Scientist: The target is an ArsR family transcriptional regulator from Betaproteobacteria: MSEANLSTSSTAEASYEPWVSPDQAEVHFILERASRYFSLLAEPARLRILQAVCDKECSVQEIVGQTSLPQPNVSRHLSLLFNAGVLSRRRDGTFVFYKVSDPLVTQLCRTVCVHLATSALAKPSVV

The starting antibody Fv, with heavy (HC) and light (LC) chains each numbered sequentially, is: VH: EVQLVESGGGLVQPGGSLRLSCAASGFTLDGAIMHWVRQAPGKGLEWVASIDVFVDDTYYADSVKGRFTISADTSKNTAYLQMNSLRAEDTAVYYCAREKTSFLGVDLAYWGQGTLVTVSS VL: DIQMTQSPSSLSASVGDRVTITCRASQSIGFFLAWYQQKPGKAPKLLIYSADILQSGVPSRFSGSRSGTDFTLTISSLQPEDFATYYCQQGGSSFRFTFGQGTKVEIK

Modelled complex:
Amino acid sequence: MSEANLSTSSTAEASYEPWVSPDQAEVHFILERASRYFSLLAEPARLRILQAVCDKECSVQEIVGQTSLPQPNVSRHLSLLFNAGVLSRRRDGTFVFYKVSDPLVTQLCRTVCVHLATSALAKPSVV
Amino acid sequence: EVQLVESGGGLVQPGGSLRLSCAASGFTLDGAIMHWVRQAPGKGLEWVASIDVFVDDTYYADSVKGRFTISADTSKNTAYLQMNSLRAEDTAVYYCAREKTSFLGVDLAYWGQGTLVTVSS
Amino acid sequence: DIQMTQSPSSLSASVGDRVTITCRASQSIGFFLAWYQQKPGKAPKLLIYSADILQSGVPSRFSGSRSGTDFTLTISSLQPEDFATYYCQQGGSSFRFTFGQGTKVEIK
């Protein structure tokens, strides 16, 4: 009985609205993916981790040291970033290393951080 | 088809030990993140332990840390939960679960049927 | 650890009712929240992941939403097979996972 009332072929629910052009459907899909992508960056802990690995490949312990975050937190964020395709990883013996595999993320974070730092230095109440 | 089959549950006295197995098929454990989740009779779900098989890192709930050990043997495609110094409050159905990996998120999409562990004197 | 406060703990409803279950995280978890359905004697079944994405094979009467740290599972028109216990679960900030305490949906 599960989804019987809505168990019509998935094609009926997978298709875009009849009045929505293929170009609009593609834009909506891209915007959904973009929304999830930006949400990866909406977490300060993940941004601190990305800053640590943006210039070089790092082991988990190096990232823990640089971010001062608990190791279970660092490892979880690395897992999420790896699954999203932002980072790649490799094993070398007992150590695992991460590096940025999507340079778009590095450029985006750097651009935003420079802008905010400039704005914060210009504010009278923030130095 | 992804399948997870737990085994090794049973009746054990307090202070005893038990080893649970989670045999995986339809995917390789190498690169997987595996979890053990338990449910005491009439109670809710409680996370117990996790292993990131690629990194070979393990994580434990405070209630089991120092007593339980999660591990994986990629050659047998099987994850394990070694349970030592068992207590009555460890009585539960134990599930193994695998994280679904995708661009859109990471969640426990695959569960075994569970294996009952009863700790009773 | 992140506390997941799920409400209500139980509810009674009739077939056809709109049912809403909420989960509040004690701190930010992004949208790394999942909803599970569990029937007696069965393993949990993933319904919703990433806060609002429907798992394959799950009826479209189920939906999820997020507002900050508040998450909602909605069943638009309750069916006989939907009487079960529902759990939320977080894992977006640490390898220390937590579940809500569960919401039992019973037939009225």

Colleague: Every structure and binding effect here is computed, not measured.

Scientist: HC D52 grazes target R89, while LC F95 lies against target S75, R76 and S79 and makes a backbone hydrogen bond with P72. If we make HC D52S/LC F95M, do we lose affinity?

Colleague: Yes, predicted affinity falls. The mutant has no reliable pose, so losing the acid or the ring could be responsible.

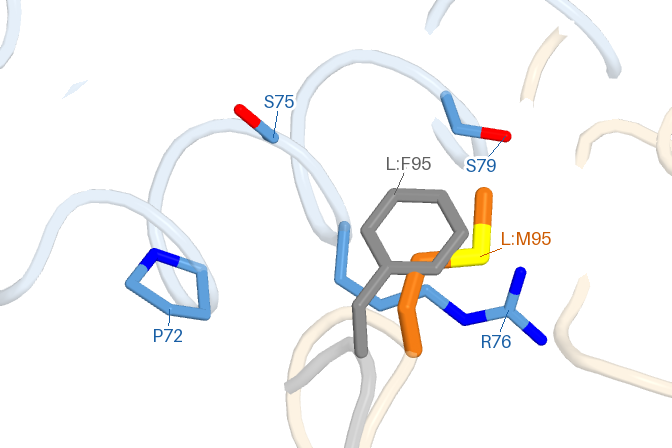
LC F95M overlaid near target P72, S75, R76 and S79, with the old side chain gray, the new orange and the target blue. Throughout, dashed lines are the polar contacts of just the one model drawn; the discussion ignores those that don't recur across predictions.

Scientist: HC Y59 hydrogen-bonds to target Q71 and S75 and touches P72. HC T101 brushes target N83, and LC S93 brushes target N73, R76 and H77. How would you describe the impact of HC Y59F/HC T101L/LC S93N?

Colleague: Positive, the prediction says, so this becomes the incumbent. HC F59 rests on target P72 and S75, and HC D57 now hydrogen-bonds to S75. LC N93 gains a backbone hydrogen bond to target N73 and packs against H77, while HC L101 stays peripheral. The fit may be snugger, but no single mutation can take the credit.

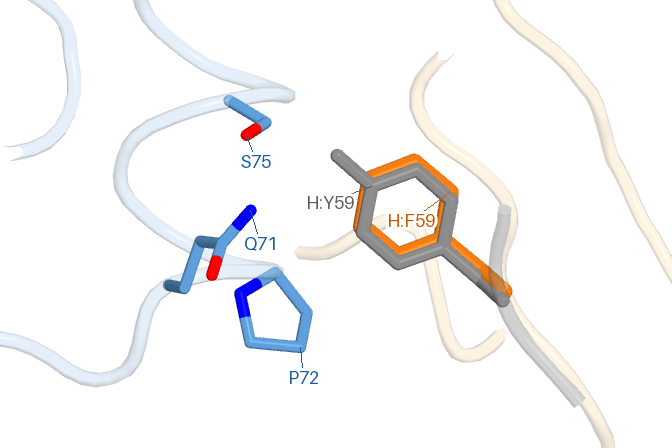
HC Y59F beside target Q71, P72 and S75.

Scientist: HC K100, in CDR-H3, has no stable target contact. Is binding preserved in the HC K100E mutant?

Colleague: Preserved and improved, as modelled, so we carry it forward. The glutamate makes no stable contact either. HC L101 settles against target N83, and HC D52 loses a salt bridge to target R89. Perhaps replacing a positive charge with a negative one suits this arginine-rich surface from a distance.

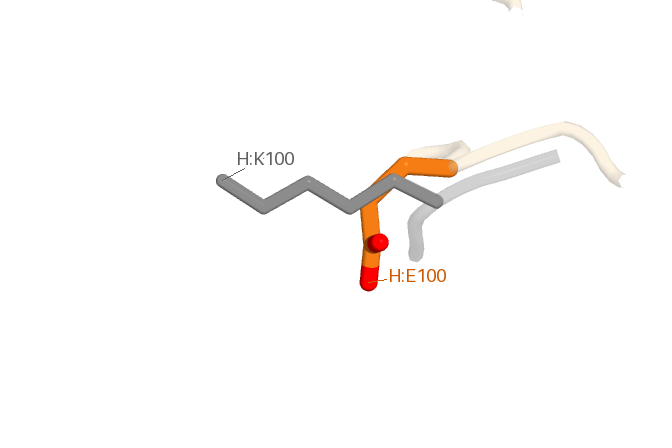
HC K100E, with no target residue close enough to show.

Scientist: HC F54, in CDR-H2, covers the target's strand residues R89, R91 and V96. In which direction does HC F54V push binding?

Colleague: Steeply downward in the prediction. Valine keeps a backbone hydrogen bond to target R91 but loses the packing, even though HC V55 picks up R89. A broad ring probably covers the flat arginine groups and V96 as a short side chain cannot.

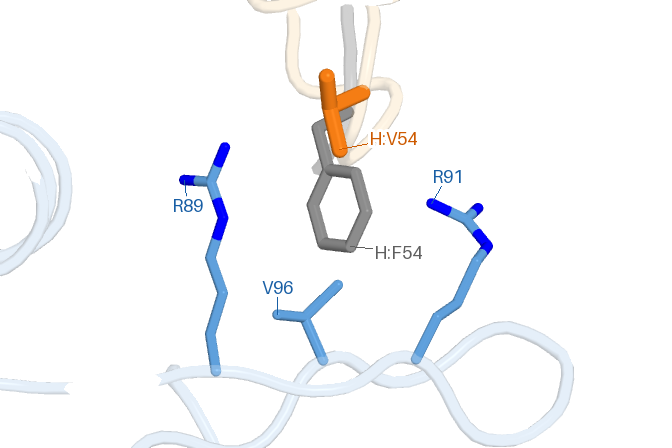
HC F54V beside target R89, R91 and V96.

Scientist: LC F32, in CDR-L1, leans on target L80. How does LC F32I compare with the incumbent?

Colleague: It probably matches it. Isoleucine reaches target L80 too, so the ring seems dispensable. The incumbent stays.

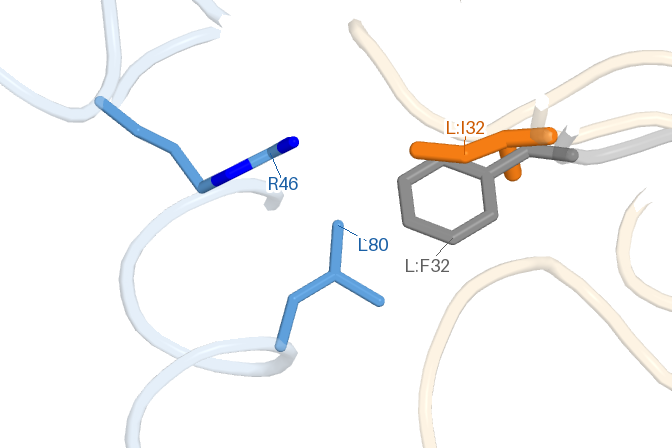
LC F32I near target R46 and L80.

Scientist: HC L104 rests against R36 on a target helix. If we make HC L104I, do we lose affinity?

Colleague: No, predicted affinity is kept, though we don't adopt it. The contact persists, presumably because either isomer can lie along the arginine's hydrocarbon stem.

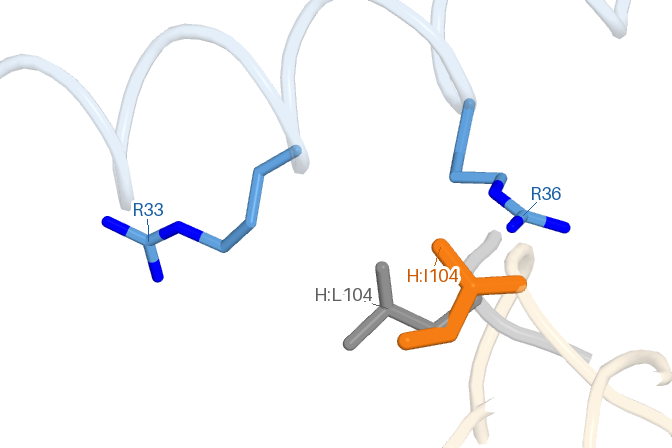
HC L104I near target R33 and R36.

Scientist: HC V106 and LC F97 both touch target R76, and HC F54 covers the strand patch. What is the impact of HC F54L/HC V106A/LC F97Y?

Colleague: Negative, most likely. LC Y97 hydrogen-bonds to target R76, but HC A106 hardly reaches it, and HC L54 only skims target R89 and R91. That fits a need for the ring at HC 54, although this mutant doesn't isolate it.

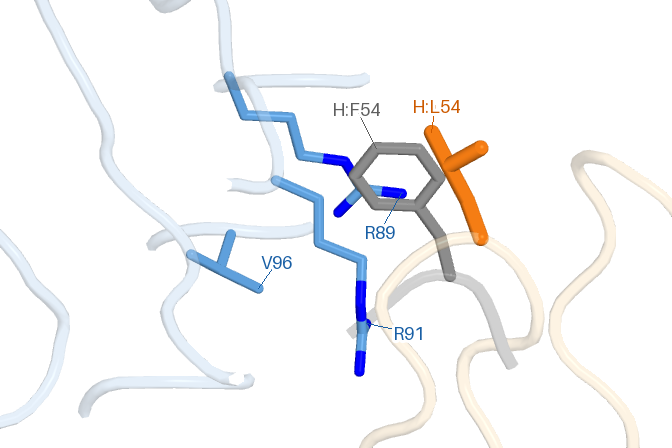
HC F54L beside target R89, R91 and V96.

Scientist: LC S50, in CDR-L2, holds no steady contact in the incumbent. Is binding preserved with LC S50W?

Colleague: No, it's predicted to be reduced. Tryptophan reaches target R36 and S39, but HC L101 leaves target N83 and LC R96 leaves target P72. Its bulk may shift the antibody, costing more elsewhere than it gains locally.

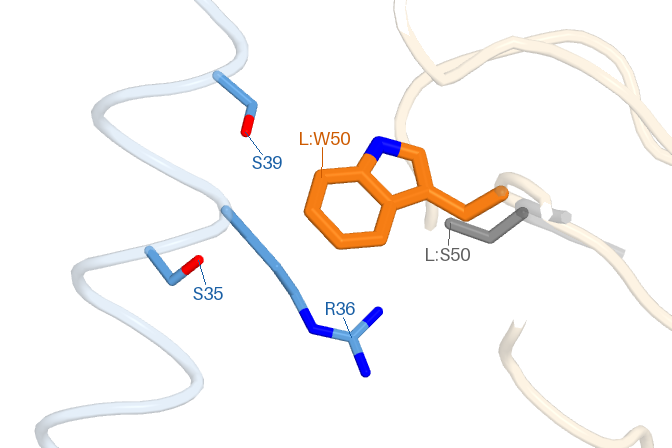
LC S50W near target S35, R36 and S39.

Scientist: Back to LC F32, against target L80. Which way does LC F32P push binding?

Colleague: Nowhere; computed binding stays put, and so does the incumbent. Proline has no lasting target contact, which suggests that touching L80 from here contributes little.

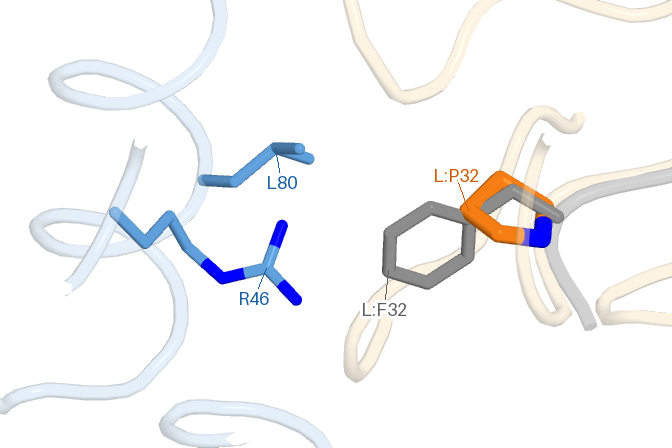
LC F32P near target R46 and L80.

Scientist: HC L104 touches target R36, and LC G92 sits just within reach of target R76, H77 and L80. Evaluate HC L104F/LC G92K against the incumbent.

Colleague: It is predicted to underperform badly, with no dependable pose. Lysine might crowd the helix and repel target R76, or phenylalanine might be too large beside R36. We can't separate the two.

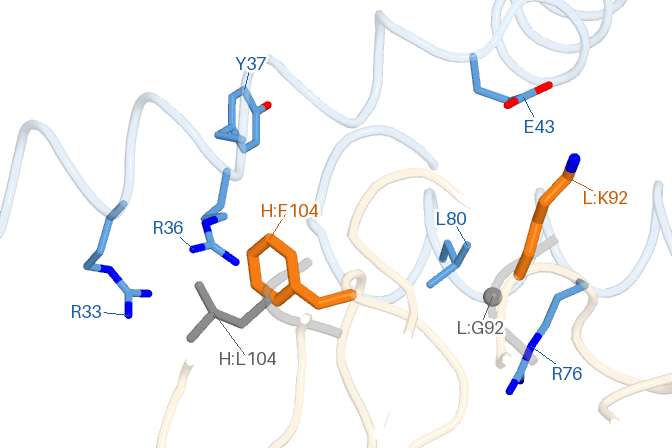
HC L104F/LC G92K overlaid near target R33, R36, Y37, E43, R76 and L80.

Scientist: HC D57 hydrogen-bonds to target S75, and LC S94 both hydrogen-bonds to and packs against target N73. Does HC D57Y/LC S94Q cost us affinity?

Colleague: Yes, predicted affinity falls sharply, and no convincing pose emerges. Both mutations enlarge a small polar residue, so either could disrupt a close fit against this helix.

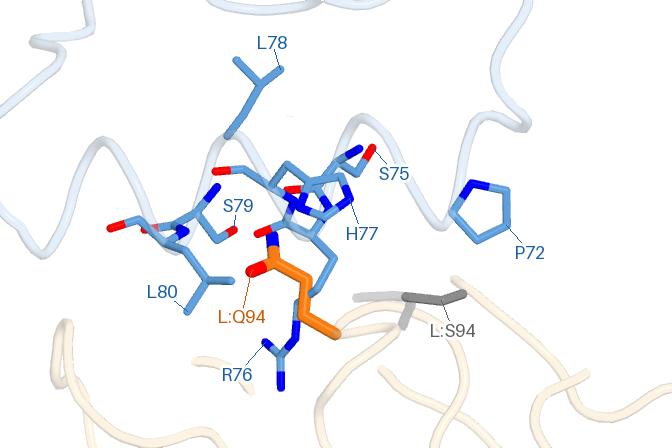
LC S94Q overlaid near target P72, S75, R76, H77, S79 and L80.

Scientist: HC D30 has no steady contact, LC D52 grazes target R36, and LC N93 lies against target H77. How would you describe the impact of HC D30E/LC D52G/LC N93Y?

Colleague: Most likely negative. LC Y93 spreads across target E43, A45, N73 and H77, while the other two new residues hold no contact. The contacts to target N83 and P72 from HC L101 and LC R96 disappear. Added bulk or the lost acid near target R36 could be to blame.

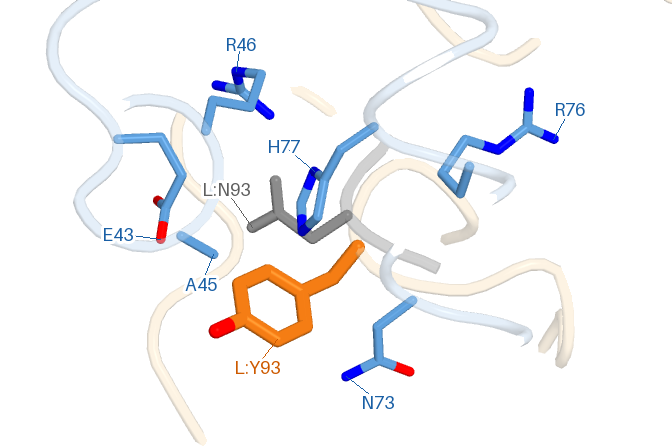
LC N93Y among target E43, A45, R46, N73, R76 and H77.

Scientist: HC L101 packs against target N83, and LC F97, in CDR-L3, against target R76. Is binding preserved in HC L101Y/LC F97E?

Colleague: Preserved and improved in the prediction, making this the new incumbent. HC Y101 only brushes target N83, while LC E97 forms a salt bridge with target R76. Pairing that charge is a plausible explanation, though neither mutation appears alone.

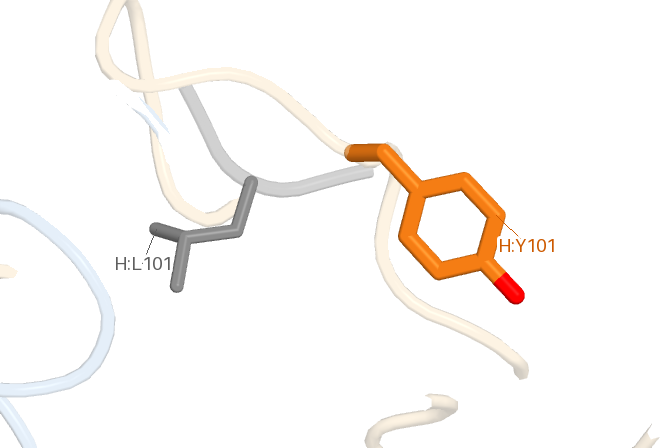
HC L101Y in superimposed designs, with no target residue close enough to show.

Scientist: HC E100 has no stable contact, and HC S102 skims target L80 and N83. LC N93 touches target H77 and has a backbone hydrogen bond with N73. Where does HC E100D/HC S102E/LC N93S push binding?

Colleague: Nowhere appreciable, as modelled, so the incumbent remains. Neither new acid engages the target, and LC S93 loses H77 but keeps the bond to N73. Retaining that bond and the charge at HC 100 may be enough.

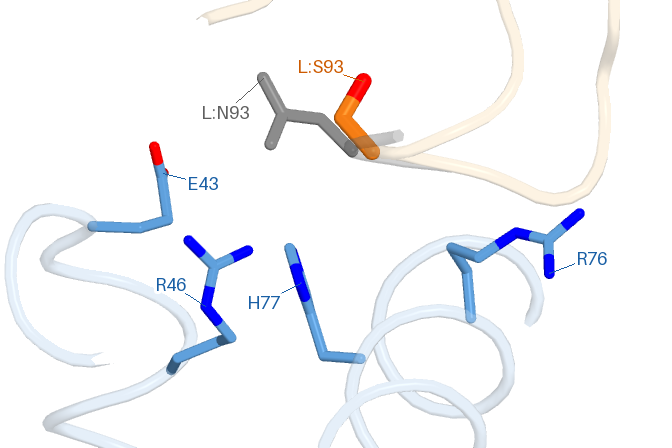
LC N93S near target E43, R46, R76 and H77.

Scientist: HC D57 still hydrogen-bonds to target S75. Evaluate HC D57R on its own against the incumbent.

Colleague: It probably underperforms by a wide margin, and its pose is unresolved. Together with the tyrosine mutant, this suggests the site wants a short hydrogen-bond acceptor. Positive charge may add to the trouble.

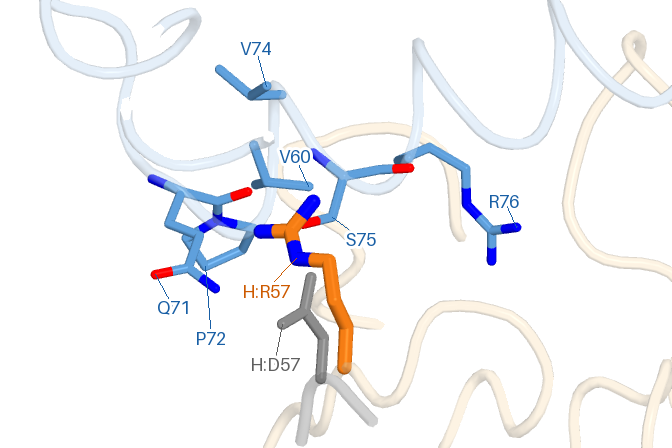
HC D57R overlaid near target V60, Q71, P72, V74, S75 and R76.

Scientist: In CDR-L3, LC N93 contacts target N73 and H77, LC F95 contacts target P72, S75 and R76, and LC R96 touches target P72. If we make LC N93D/F95L/R96K, do we lose affinity?

Colleague: Yes, the predicted loss is large. Without a trustworthy pose I can't assign a cause, but this is another mutant that removes the LC 95 ring and fares poorly.

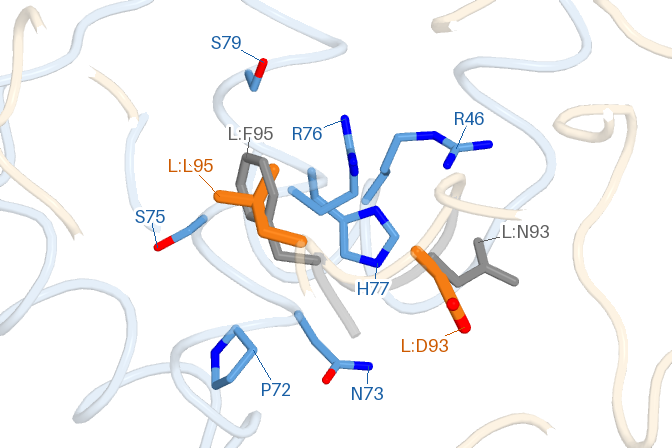
LC N93D/F95L near target R46, P72, N73, S75, R76, H77 and S79.

Scientist: HC V106 touches target R76, as does LC F95, which also covers target S75 and makes its backbone bond with P72. What impact does HC V106A/LC F95Y have?

Colleague: A negative one, most likely. LC Y95 keeps the packing but loses the backbone bond, HC A106 scarcely reaches target R76, and the LC E97 salt bridge disappears. Either mutation might loosen the arrangement around that arginine.

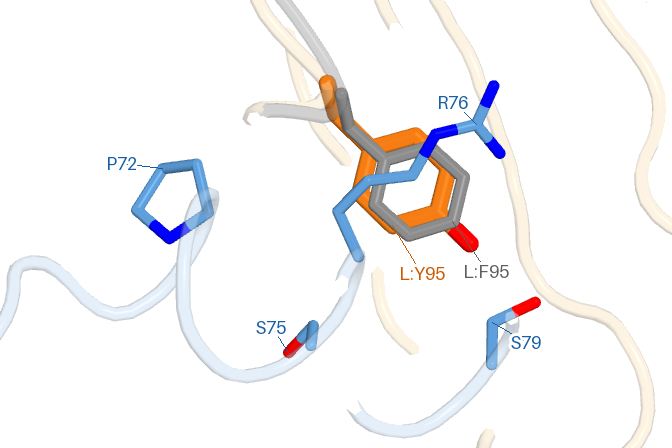
LC F95Y beside target P72, S75, R76 and S79.

Scientist: Which design comes out best overall?

Colleague: The one carrying HC Y59F/K100E/T101Y and LC S93N/F97E. It is predicted to bind far better than the start, with moderate confidence in its interface. Its sequence is: VH: EVQLVESGGGLVQPGGSLRLSCAASGFTLDGAIMHWVRQAPGKGLEWVASIDVFVDDTFYADSVKGRFTISADTSKNTAYLQMNSLRAEDTAVYYCAREEYSFLGVDLAYWGQGTLVTVSS VL: DIQMTQSPSSLSASVGDRVTITCRASQSIGFFLAWYQQKPGKAPKLLIYSADILQSGVPSRFSGSRSGTDFTLTISSLQPEDFATYYCQQGGNSFRETFGQGTKVEIK

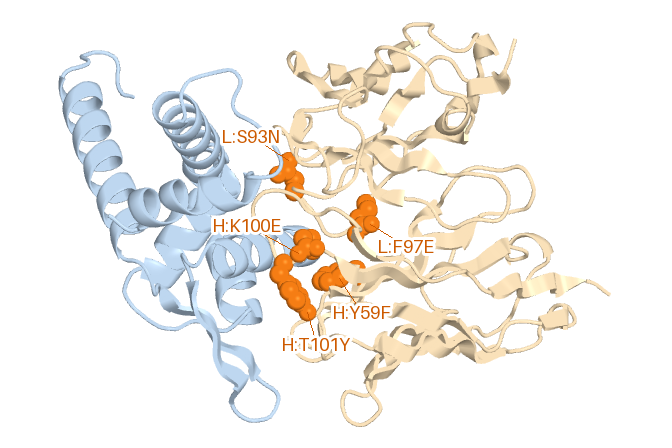
The final complex, with the target pale blue, the binder pale orange and the changed side chains as orange spheres.

Scientist: So what does this target want from a binder?

Colleague: The predictions favor surrounding target R76 with acids at HC 99 and LC 97, plus packing from HC V106 and LC F95. Along the same helix, they favor a short acceptor, HC D57, at target S75, HC F59 against P72, and small polar residues at LC 93 and 94 beside N73.

On the target's strands, they favor the ring of HC F54 over R89, R91 and V96, with HC D30 and HC D52 pairing with the arginines. Around target R36, the model has HC F103, LC D52 and an aliphatic residue at HC 104. An acid is preferred to lysine at HC 100, while LC 32 is tolerant.

They disfavor shrinking HC F54, arginine at HC 57 and tryptophan at LC 50. From combined mutants only, they also caution against replacing LC F95, trimming HC V106 or enlarging LC G92 and S94.